The target was a DUF309 domain-containing protein from Deinococcus.

Target sequence: MQERLKKGILLFNARQYWEAHEAWEELWMQATGDDRKALSVLILFAAAMHKRWVHGSLTHRNFHKAQRHLNEIPCLFEGINLCSLKETVWQALSDPEVTPEIPLD

Starting antibody Fv, numbered sequentially along each chain: VH: EVQLQQSGAELVKPGASVKLSCTASGFYFSLYLMHWVKQRPEQGLEWIGRISVFSQETKYDPKFQGKATITADTSSNAAYLQLSSLTSEDTAVYFCARLDFDPSYWGQGTLVTVSS VL: DIVLTQSPASLAVSLGQRATISCRASESVSYGGIDYLHWYQQKPGQPPKLLIYRASNLASGIPTRFSGSGSRTDFTLTINPVEADDVATYYCQQLANSPKAFGGGTKLEIK

A model of the two together, with the target as the first chain:
């Protein structure tokens, strides 16, 4: 697993969503094809969580944009199940007891 | 159109179990949390618990631990509430609900009557 | 567990006047600047109907004479002016932490 990807995962799991977004954007700038779309999904999930929890935003535009990218790629990216993450991110946008986590093994 | 259609009224004896269903339509069921709420005759609303449909993880009010079991089945688009060891205290209307966002959606309620 | 205390338990208000219903939480229901406190109206034989979500947001199709205010632990539902159709029981609910408790309810009547 690429070190910047892993760094973003650790930050995301620590609820540092803006920092996770930044880590994955650095990787996204060099990515192409399905890898770029998968990184876009991760970036947009982090952006959705950041807007919600830091800015109090009730909009879901970033989540729906991520879902559109996810519809065009496989669920599994570098050992990450993006489809499972989609479900928990969506639920976390409505229920503060739901905390999304990206497993690291 | 979003709908939560609940199963019909139940007349059951003390000590029995009953399983209530709530069938969802008009939305992507696995994305949502499904809640169950109890209302005894002429009483207030009591939150029983909820299930994360995709993950199958449940949360309960401690008062209903051991009494209520919430399950969900994505193949049938249904959530279920099982009540065990029924007593007269379990006589109530039971609602399923999707409470996450505006609008909220509630089933029509299922009356369970526990009678000897 | 977060306990919601509604007051009053019952309220009689003249048509055209203002009704005010209080809901107090034993702990903050605020996360990320959002208050996870909702208000419902329930008439006999019907499921509850959402009036106000997240403390102050008017639900779709609900008249503007309903409004919500407050934050963290102290919340208010205001009906102004009260109309005959408002005869019902009103509940607050917090969705911040399990158990996702309801308040005890407030019955509104026209005097």
């Amino acid at each position: 697993m690429q070190e910047r990807l892993k760094k973003g995962i650790l930050l995301f799991n620590a609820r540092q969503y803006w920092e996770a977004h930044e880590a994955w954007e650095e990787l996204w700038m060099q990515a192409t094809g399905d890898d770029r779309k998968a990184l876009s999904v991760l970036i947009l999930f982090a952006a959705a969580m950041h807007k919600r929890w830091v800015h109090g935003s009730l909009t879901h535009r970033n989540f729906h944009k991520a879902q559109r990218h996810l519809n065009e790629i496989p669920c599994l990216f570098e050992g990450i199940n993006l489809c499972s993450l989609k479900e928990t991110v969506w639920q976390a946008l409505s229920d503060p007891e739901v905390t999304p986590e990206i497993p690291l093994d | 159109e979003v709908q939560l259609q609940q199963s019909g009224a139940e007349l059951v004896k003390p000590g029995a179990s009953v399983k209530l269903s709530c069938t969802a339509s008009g939305f992507y069921f696995s994305l949502y949390l499904m809640h169950w709420v109890k209302q005894r005759p002429e009483q207030g609303l009591e939150w029983i618990g909820r299930i994360s449909v995709f993950s199958q993880e449940t949360k309960y009010d401690p008062k209903f631990q051991g009494k209520a079991t919430i399950t969900a089945d994505t193949s049938s688009n249904a959530a279920y509430l099982q009540l065990s060891s029924l007593t007269s205290e379990d006589t109530a209307v039971y609602f399923c609900a999707r409470l996450d966002f505006d609008p909220s959606y509630w089933g029509q309620g299922t009356l369970v009557t526990v009678s000897s | 567990d977060i306990v919601l205390t509604q007051s009053p338990a019952s309220l009689a208000v003249s048509l055209g006047q203002r009704a005010t219903i209080s809901c107090r939480a034993s702990e903050s229901v605020s996360y990320g600047g959002i208050d996870y406190l909702h208000w419902y109206q329930q008439k006999p034989g019907q499921p509850p109907k959402l009036l106000i979500y997240r403390a102050s947001n008017l639900a779709s199709g609900i008249p503007t004479r309903f409004s919500g205010s407050g934050s963290r632990t102290d919340f208010t539902l205001t009906i102004n002016p009260v109309e005959a159709d408002d005869v019902a029981t009103y509940y607050c609910q917090q969705l911040a932490n399990s158990p996702k408790a309801f308040g005890g309810g407030t019955k509104l009547e026209i005097k």

All structures and outcomes were computed rather than measured, so every verdict on binding is a prediction from a modeled interface.

The first design combined heavy-chain L31G and Y32F, and predicted affinity fell. Both CDR-H1 residues had packed against the target's helical W90, with L31 also touching E87. Glycine removed a hydrophobic side chain and phenylalanine removed a hydroxyl, but the variant could not be placed reliably and their effects could not be separated.

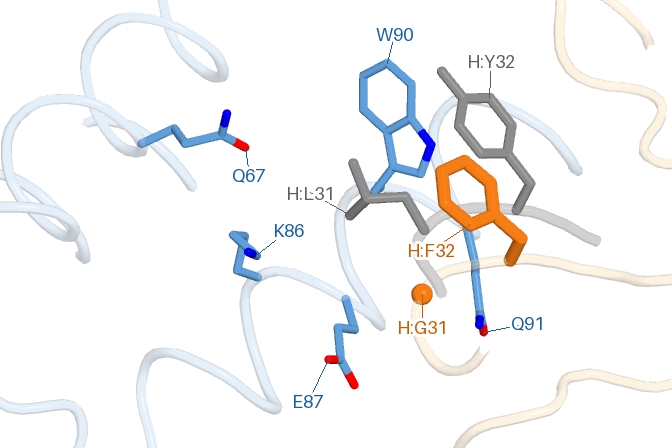
Heavy-chain L31G and Y32F near target E87, W90 and Q91, with old side chains in gray, new ones in orange and target residues in blue. Here and below, any dashes link polar atoms that lie close in one sampled model; the text follows the consensus of the predictions, so the two can differ.

Heavy-chain Y32Q scored below the running best, still the starting design. Tyrosine had laid its ring against target W90, a contact that a flexible, polar glutamine would probably reproduce poorly. The new binding geometry was uncertain.

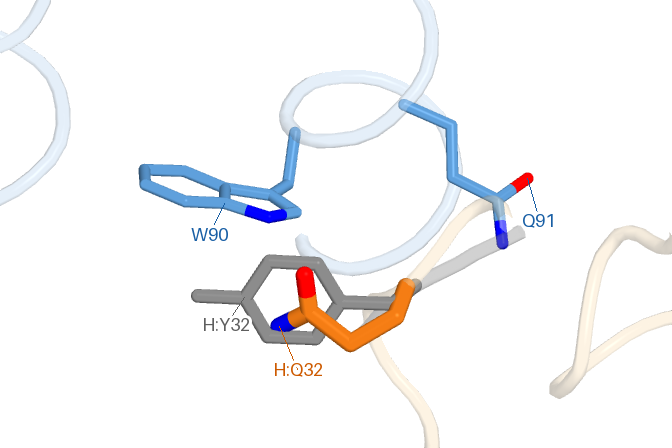
Heavy-chain Y32Q beside target W90 and Q91.

Heavy-chain F101Y was predicted to be neutral and was not kept. In CDR-H3, phenylalanine had packed against target H60, W90 and S94. Tyrosine retained W90 and S94 but lost H60, so the extra hydroxyl appeared to be tolerated without offering any advantage.

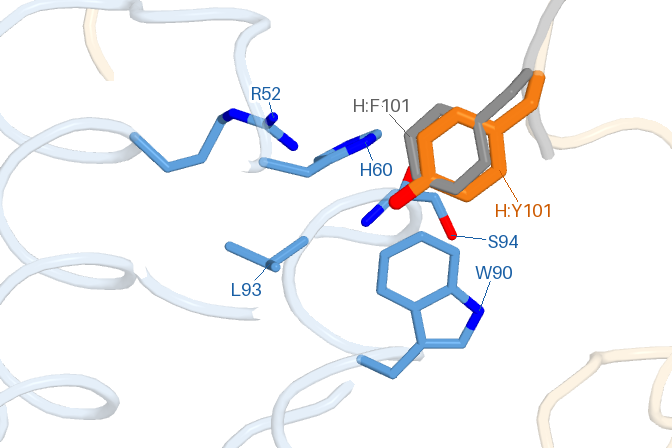
Heavy-chain F101Y among target H60, W90, L93 and S94.

A design with heavy-chain S30D and D100M underperformed in silico. S30 in CDR-H1 had hydrogen-bonded to target E87, and D100 in CDR-H3 had rested against target S94. Aspartate at position 30 would bring a negative charge toward a glutamate, a plausible source of repulsion. With no dependable model of the complex, however, the bulkier methionine remained a possible cause too.

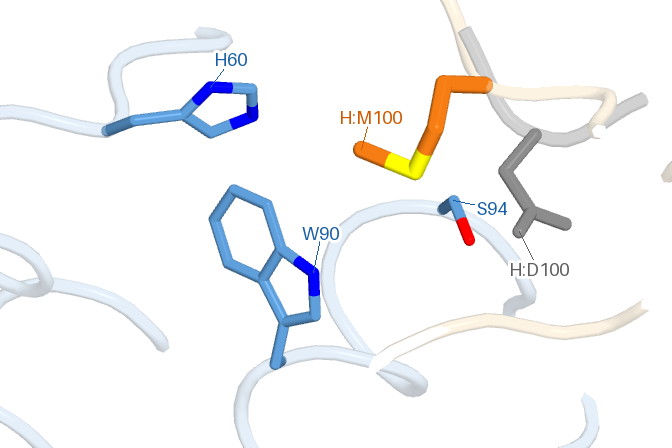
Heavy-chain D100M with target H60, W90 and S94.

Predicted affinity decreased sharply with heavy-chain L33P. This CDR-H1 leucine had packed against target Q91 and D95. Proline has less reach, lacks a backbone NH and restricts backbone angles, so it may have both removed packing and distorted the loop. No clear binding arrangement emerged to confirm either idea.

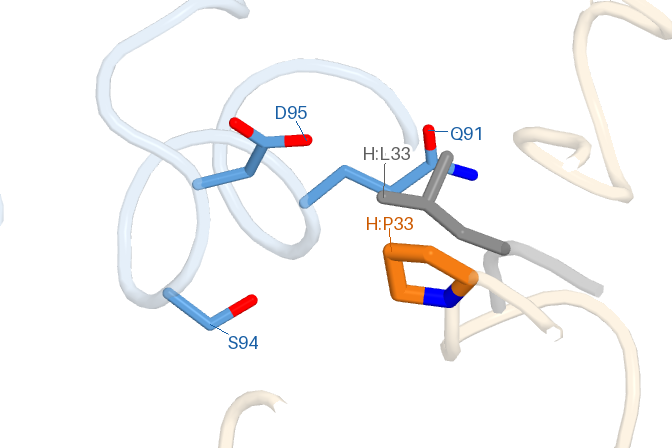
Heavy-chain L33P near target Q91, S94 and D95.

Heavy-chain Y28Q together with light-chain I34R was predicted to be deleterious. Y28 in CDR-H1 had only grazed target K86 and E87, whereas I34 in CDR-L1 had packed against target R52, G56 and L58. An arginine there would replace compact hydrophobic surface with a positive charge beside R52. That made it the likelier culprit, although it was not tested alone and the variant's placement was unresolved.

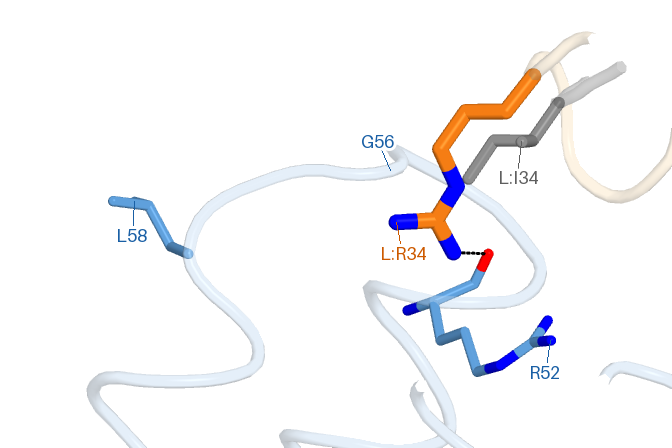
Light-chain I34R with target R52, G56 and L58.

The design carrying light-chain I34Q and Y36E scored far below the running best in the predictions. Alongside the packing by I34, Y36 in CDR-L1 had hydrogen-bonded to target R52 and lain against both R52 and P96. Glutamate might in principle pair with the arginine, but no convincing complex was obtained. Stripping away both the aliphatic and the aromatic surface probably cost more than charge could repay.

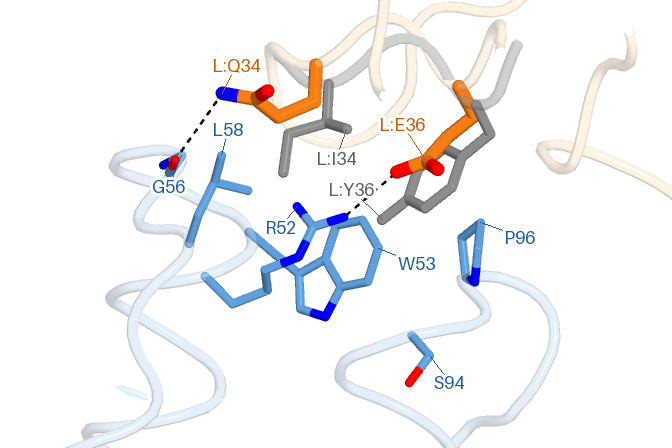
Light-chain I34Q and Y36E with target R52, G56, L58 and P96.

With heavy-chain Y28T and light-chain K100R, predicted affinity fell steeply. Y28 had been peripheral, but K100 in CDR-L3 had formed salt bridges with both D95 and E97 in a target loop. Arginine kept the positive charge, yet its broad, flat guanidinium group may have fitted poorly between the two acids. The model was too uncertain to show this, and Y28T could also have contributed.

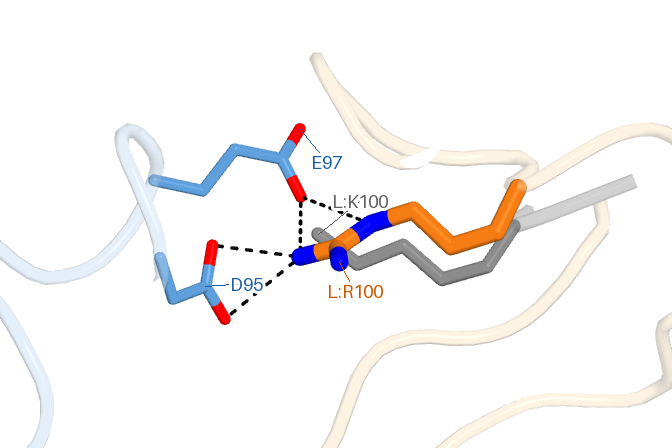
Light-chain K100R beside target D95 and E97.

On its own, light-chain K100H was predicted to be strongly deleterious. Histidine is shorter than lysine and mostly uncharged at neutral pH, so it was unlikely to sustain the salt bridges to target D95 and E97. The variant did not settle into a well-defined complex.

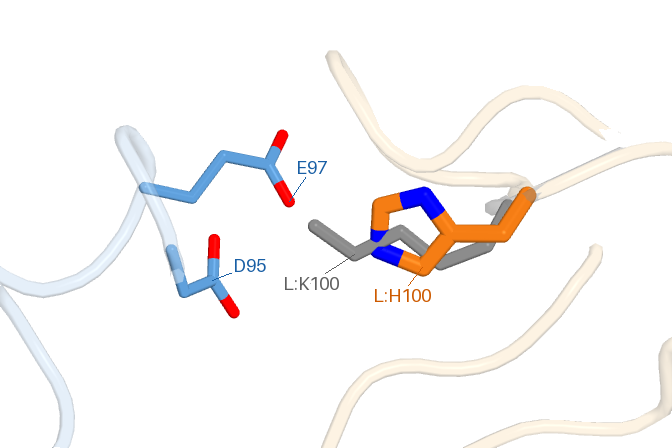
Light-chain K100H beside target D95 and E97.

Light-chain N57T paired with light-chain K100Y underperformed by a wide margin in silico, again without a trustworthy structure. N57 in CDR-L2 had merely brushed target L58. The more probable cause was the tyrosine, which put a bulky, neutral ring where lysine had balanced two target acids.

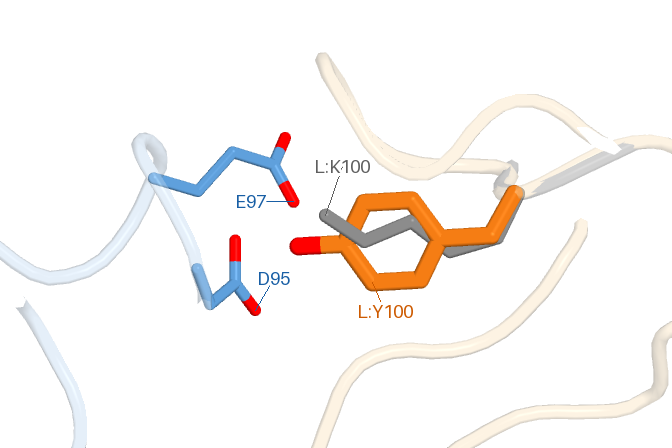
Light-chain K100Y near target D95 and E97, with the variant overlaid on the earlier design's pose.

Predicted affinity held roughly level with heavy-chain S30A and light-chain N57R, and neither was retained. Alanine gave up the hydrogen bond to target E87 and made only faint contact with E87 and Q91. The arginine found no consistent partner, and light-chain Y31 lost its packing against target W53. The serine's hydrogen bond therefore seemed dispensable, at least in this combination.

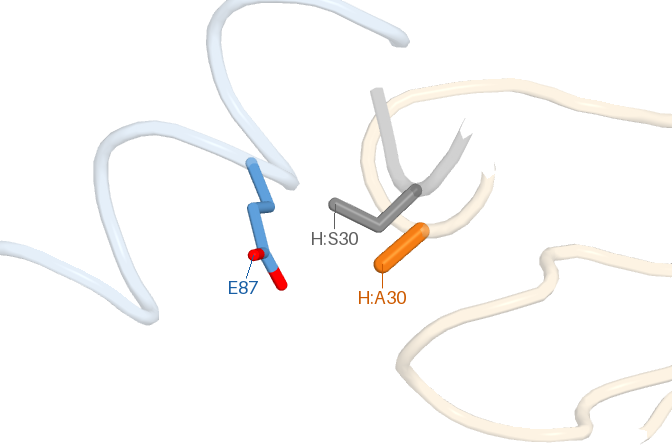
Heavy-chain S30A beside target E87.

Light-chain K100N caused a large decrease in predicted affinity and left the binding mode undetermined. Asparagine can donate hydrogen bonds, but it has neither the length nor the charge that lysine offered target D95 and E97. Together with the arginine, histidine and tyrosine variants, this suggested that the site needed lysine's particular combination of charge, reach and slimness.

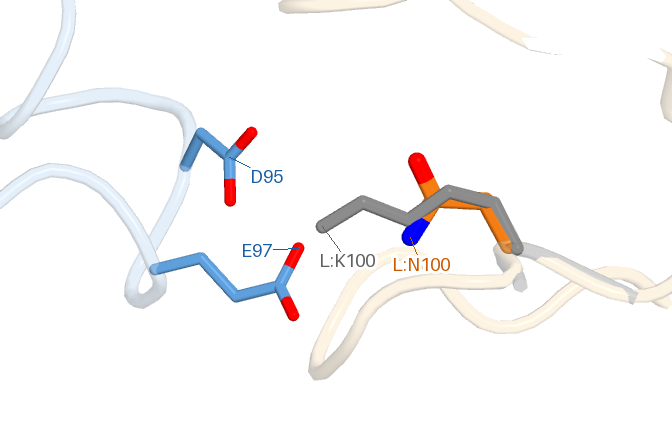
Light-chain K100N near target D95 and E97, with the variant overlaid on the earlier design's pose.

Heavy-chain F101S scored far below the running best in silico. Serine was too small to cover the surface that phenylalanine had shared with target H60, W90 and S94, and the complex could not be modeled with confidence. In the starting design, the interface apparently relied on that ring.

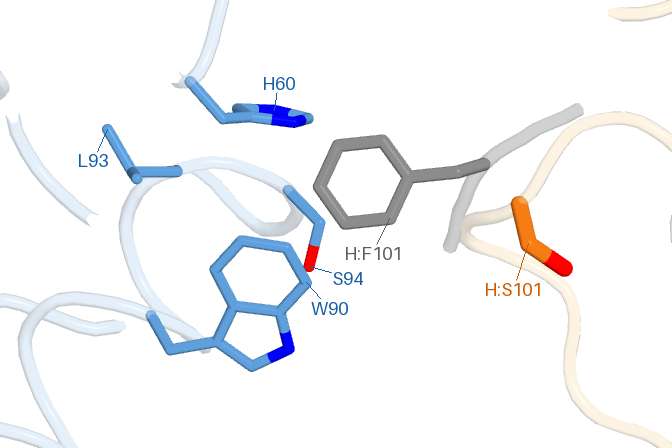
Heavy-chain F101S with target H60, W90, L93 and S94, with the variant overlaid on the earlier design's pose.

Predicted affinity rose with heavy-chain L31M, and this design became the running best. Methionine kept leucine's packing against target E87 and W90 and additionally reached F63, while a backbone hydrogen bond to target Q91 appeared. Its longer, unbranched side chain probably let it follow this helical surface farther and make use of a second aromatic residue.

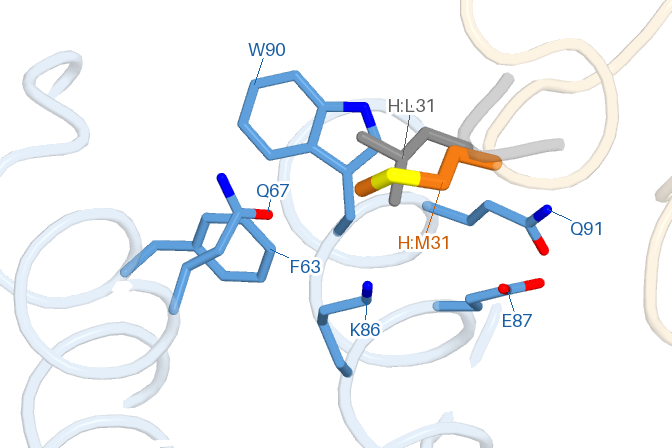
Heavy-chain L31M among target F63, E87, W90 and Q91.

Adding heavy-chain F101S and light-chain Y31K to that design was predicted to be beneficial, and both were carried forward. F101 had been packing against target H60, W90, L93 and S94, while serine made no lasting contact. In CDR-L1, lysine preserved tyrosine's packing against target W53 and P96, presumably through its aliphatic stem, and gained a backbone hydrogen bond to target R52. Neighboring light-chain G32 formed another to R52, and heavy-chain F54 picked up target T88.

The same F101S substitution had been very costly in the starting design, so its effect evidently depended on context. The new CDR-L1 contacts, the methionine at heavy-chain position 31, or both may have made the ring unnecessary. Y31K was never tested alone, so the gain belonged to the pair.

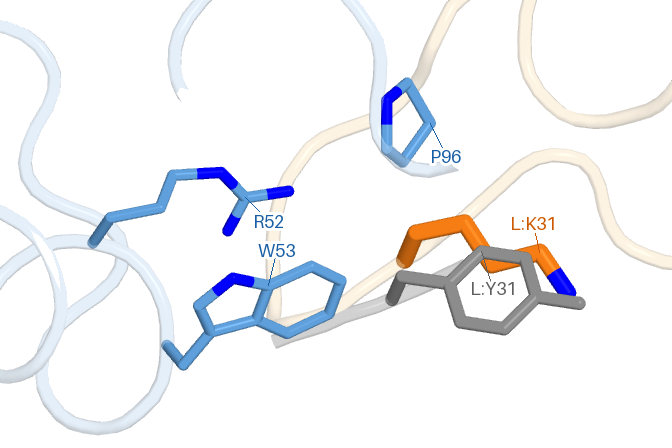
Light-chain Y31K with target R52, W53 and P96.

Heavy-chain S30T scored about even with the running best in the predictions and was dropped. Like serine in this background, threonine hydrogen-bonded to target E87 and, through the backbone, to Q91. Heavy-chain L33 lost its packing against Q91, but the added methyl group made little overall difference.

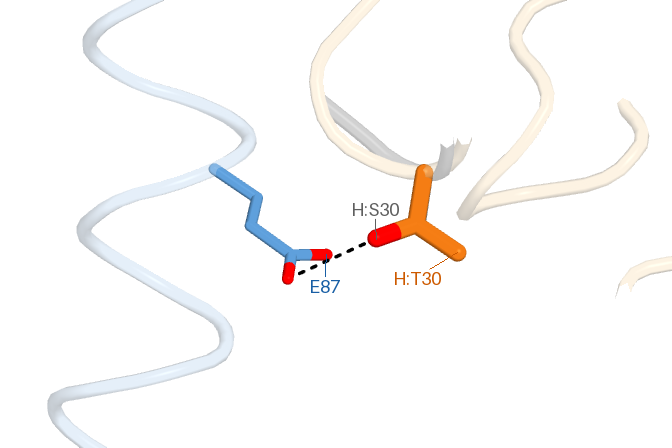
Heavy-chain S30T beside target E87.

The design with heavy-chain V53P and F54L outperformed the running best in silico and replaced it. In CDR-H2, valine had scarcely reached target Q91, and proline made no persistent contact. Leucine kept phenylalanine's packing against target E87 and T88 but gave up S84. These contacts did not explain the gain. Proline may have stiffened the loop, or leucine may have sat more comfortably on the helix, but neither was isolated.

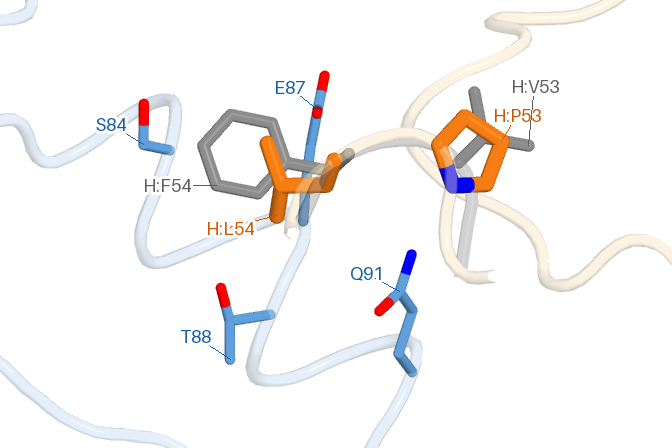
Heavy-chain V53P and F54L with target S84, E87, T88 and Q91.

Light-chain G32A with light-chain A96L produced a large fall in predicted affinity, and the running best stood. Alanine at position 32 packed against target W53 in place of glycine's backbone hydrogen bond to R52. In CDR-L3, leucine packed against target P96, where alanine had only skimmed P96 and E97. Heavy-chain L54 also gained target S84, and light-chain Y36 gained W53.

Target R52, however, lost its hydrogen bonds to light-chain K31 and Y36 as well as its packing with I34. The extra packing elsewhere apparently could not make up for this disruption. Glycine may have allowed a CDR-L1 shape that alanine disfavors, although the larger leucine could also have shifted the interface.

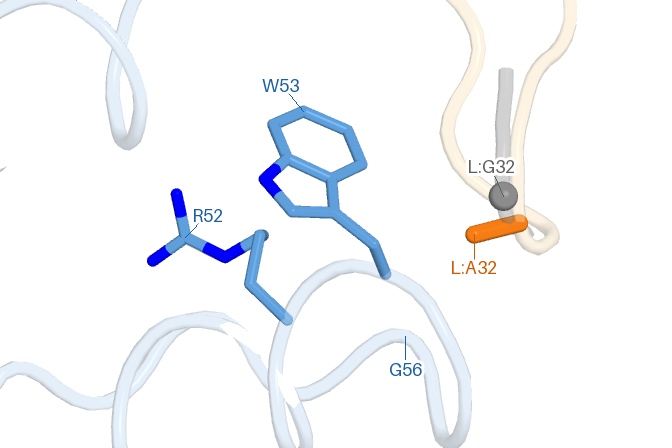
Light-chain G32A with target R52, W53 and G56.

The best design overall carried heavy-chain L31M, V53P, F54L and F101S with light-chain Y31K. It scored far above the starting design in silico, and its interface was modeled with confidence.

Final sequence: VH: EVQLQQSGAELVKPGASVKLSCTASGFYFSMYLMHWVKQRPEQGLEWIGRISPLSQETKYDPKFQGKATITADTSSNAAYLQLSSLTSEDTAVYFCARLDSDPSYWGQGTLVTVSS VL: DIVLTQSPASLAVSLGQRATISCRASESVSKGGIDYLHWYQQKPGQPPKLLIYRASNLASGIPTRFSGSGSRTDFTLTINPVEADDVATYYCQQLANSPKAFGGGTKLEIK

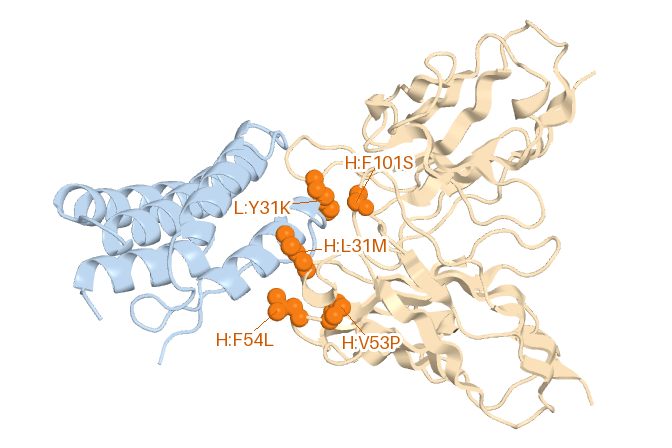
The whole final complex, with the target in pale blue, the binder in pale orange and side chains that differ from the start as orange spheres.

Taken together, the predictions favored a binder that engaged three parts of this target. At the acidic loop, they favored lysine at light-chain position 100, bridging D95 and E97, with light-chain S98 also hydrogen-bonding to E97. Every design that replaced this lysine fared much worse in silico, even the one containing arginine.

Around target R52, the favored arrangement was backbone hydrogen bonds from light-chain K31 and G32, hydrophobic packing from I34, and the ring and hydrogen bond of Y36. Designs that put polar or charged side chains at position 34, or that broke up this network, lost predicted affinity.

On the helical surface formed by target F63, E87, T88, W90 and Q91, the predictions favored a long, flexible hydrophobic methionine at heavy-chain position 31, tyrosine at 32 and leucine at 33, with proline and leucine as a pair at 53 and 54. Heavy-chain position 30 accepted small, neutral side chains, while the ring at heavy-chain 101 was dispensable only in the presence of other substitutions. The predictions argued against proline at heavy-chain 33, glutamine at heavy-chain 32 and, less certainly, an acid facing target E87 or added bulk at light-chain 32 and 96.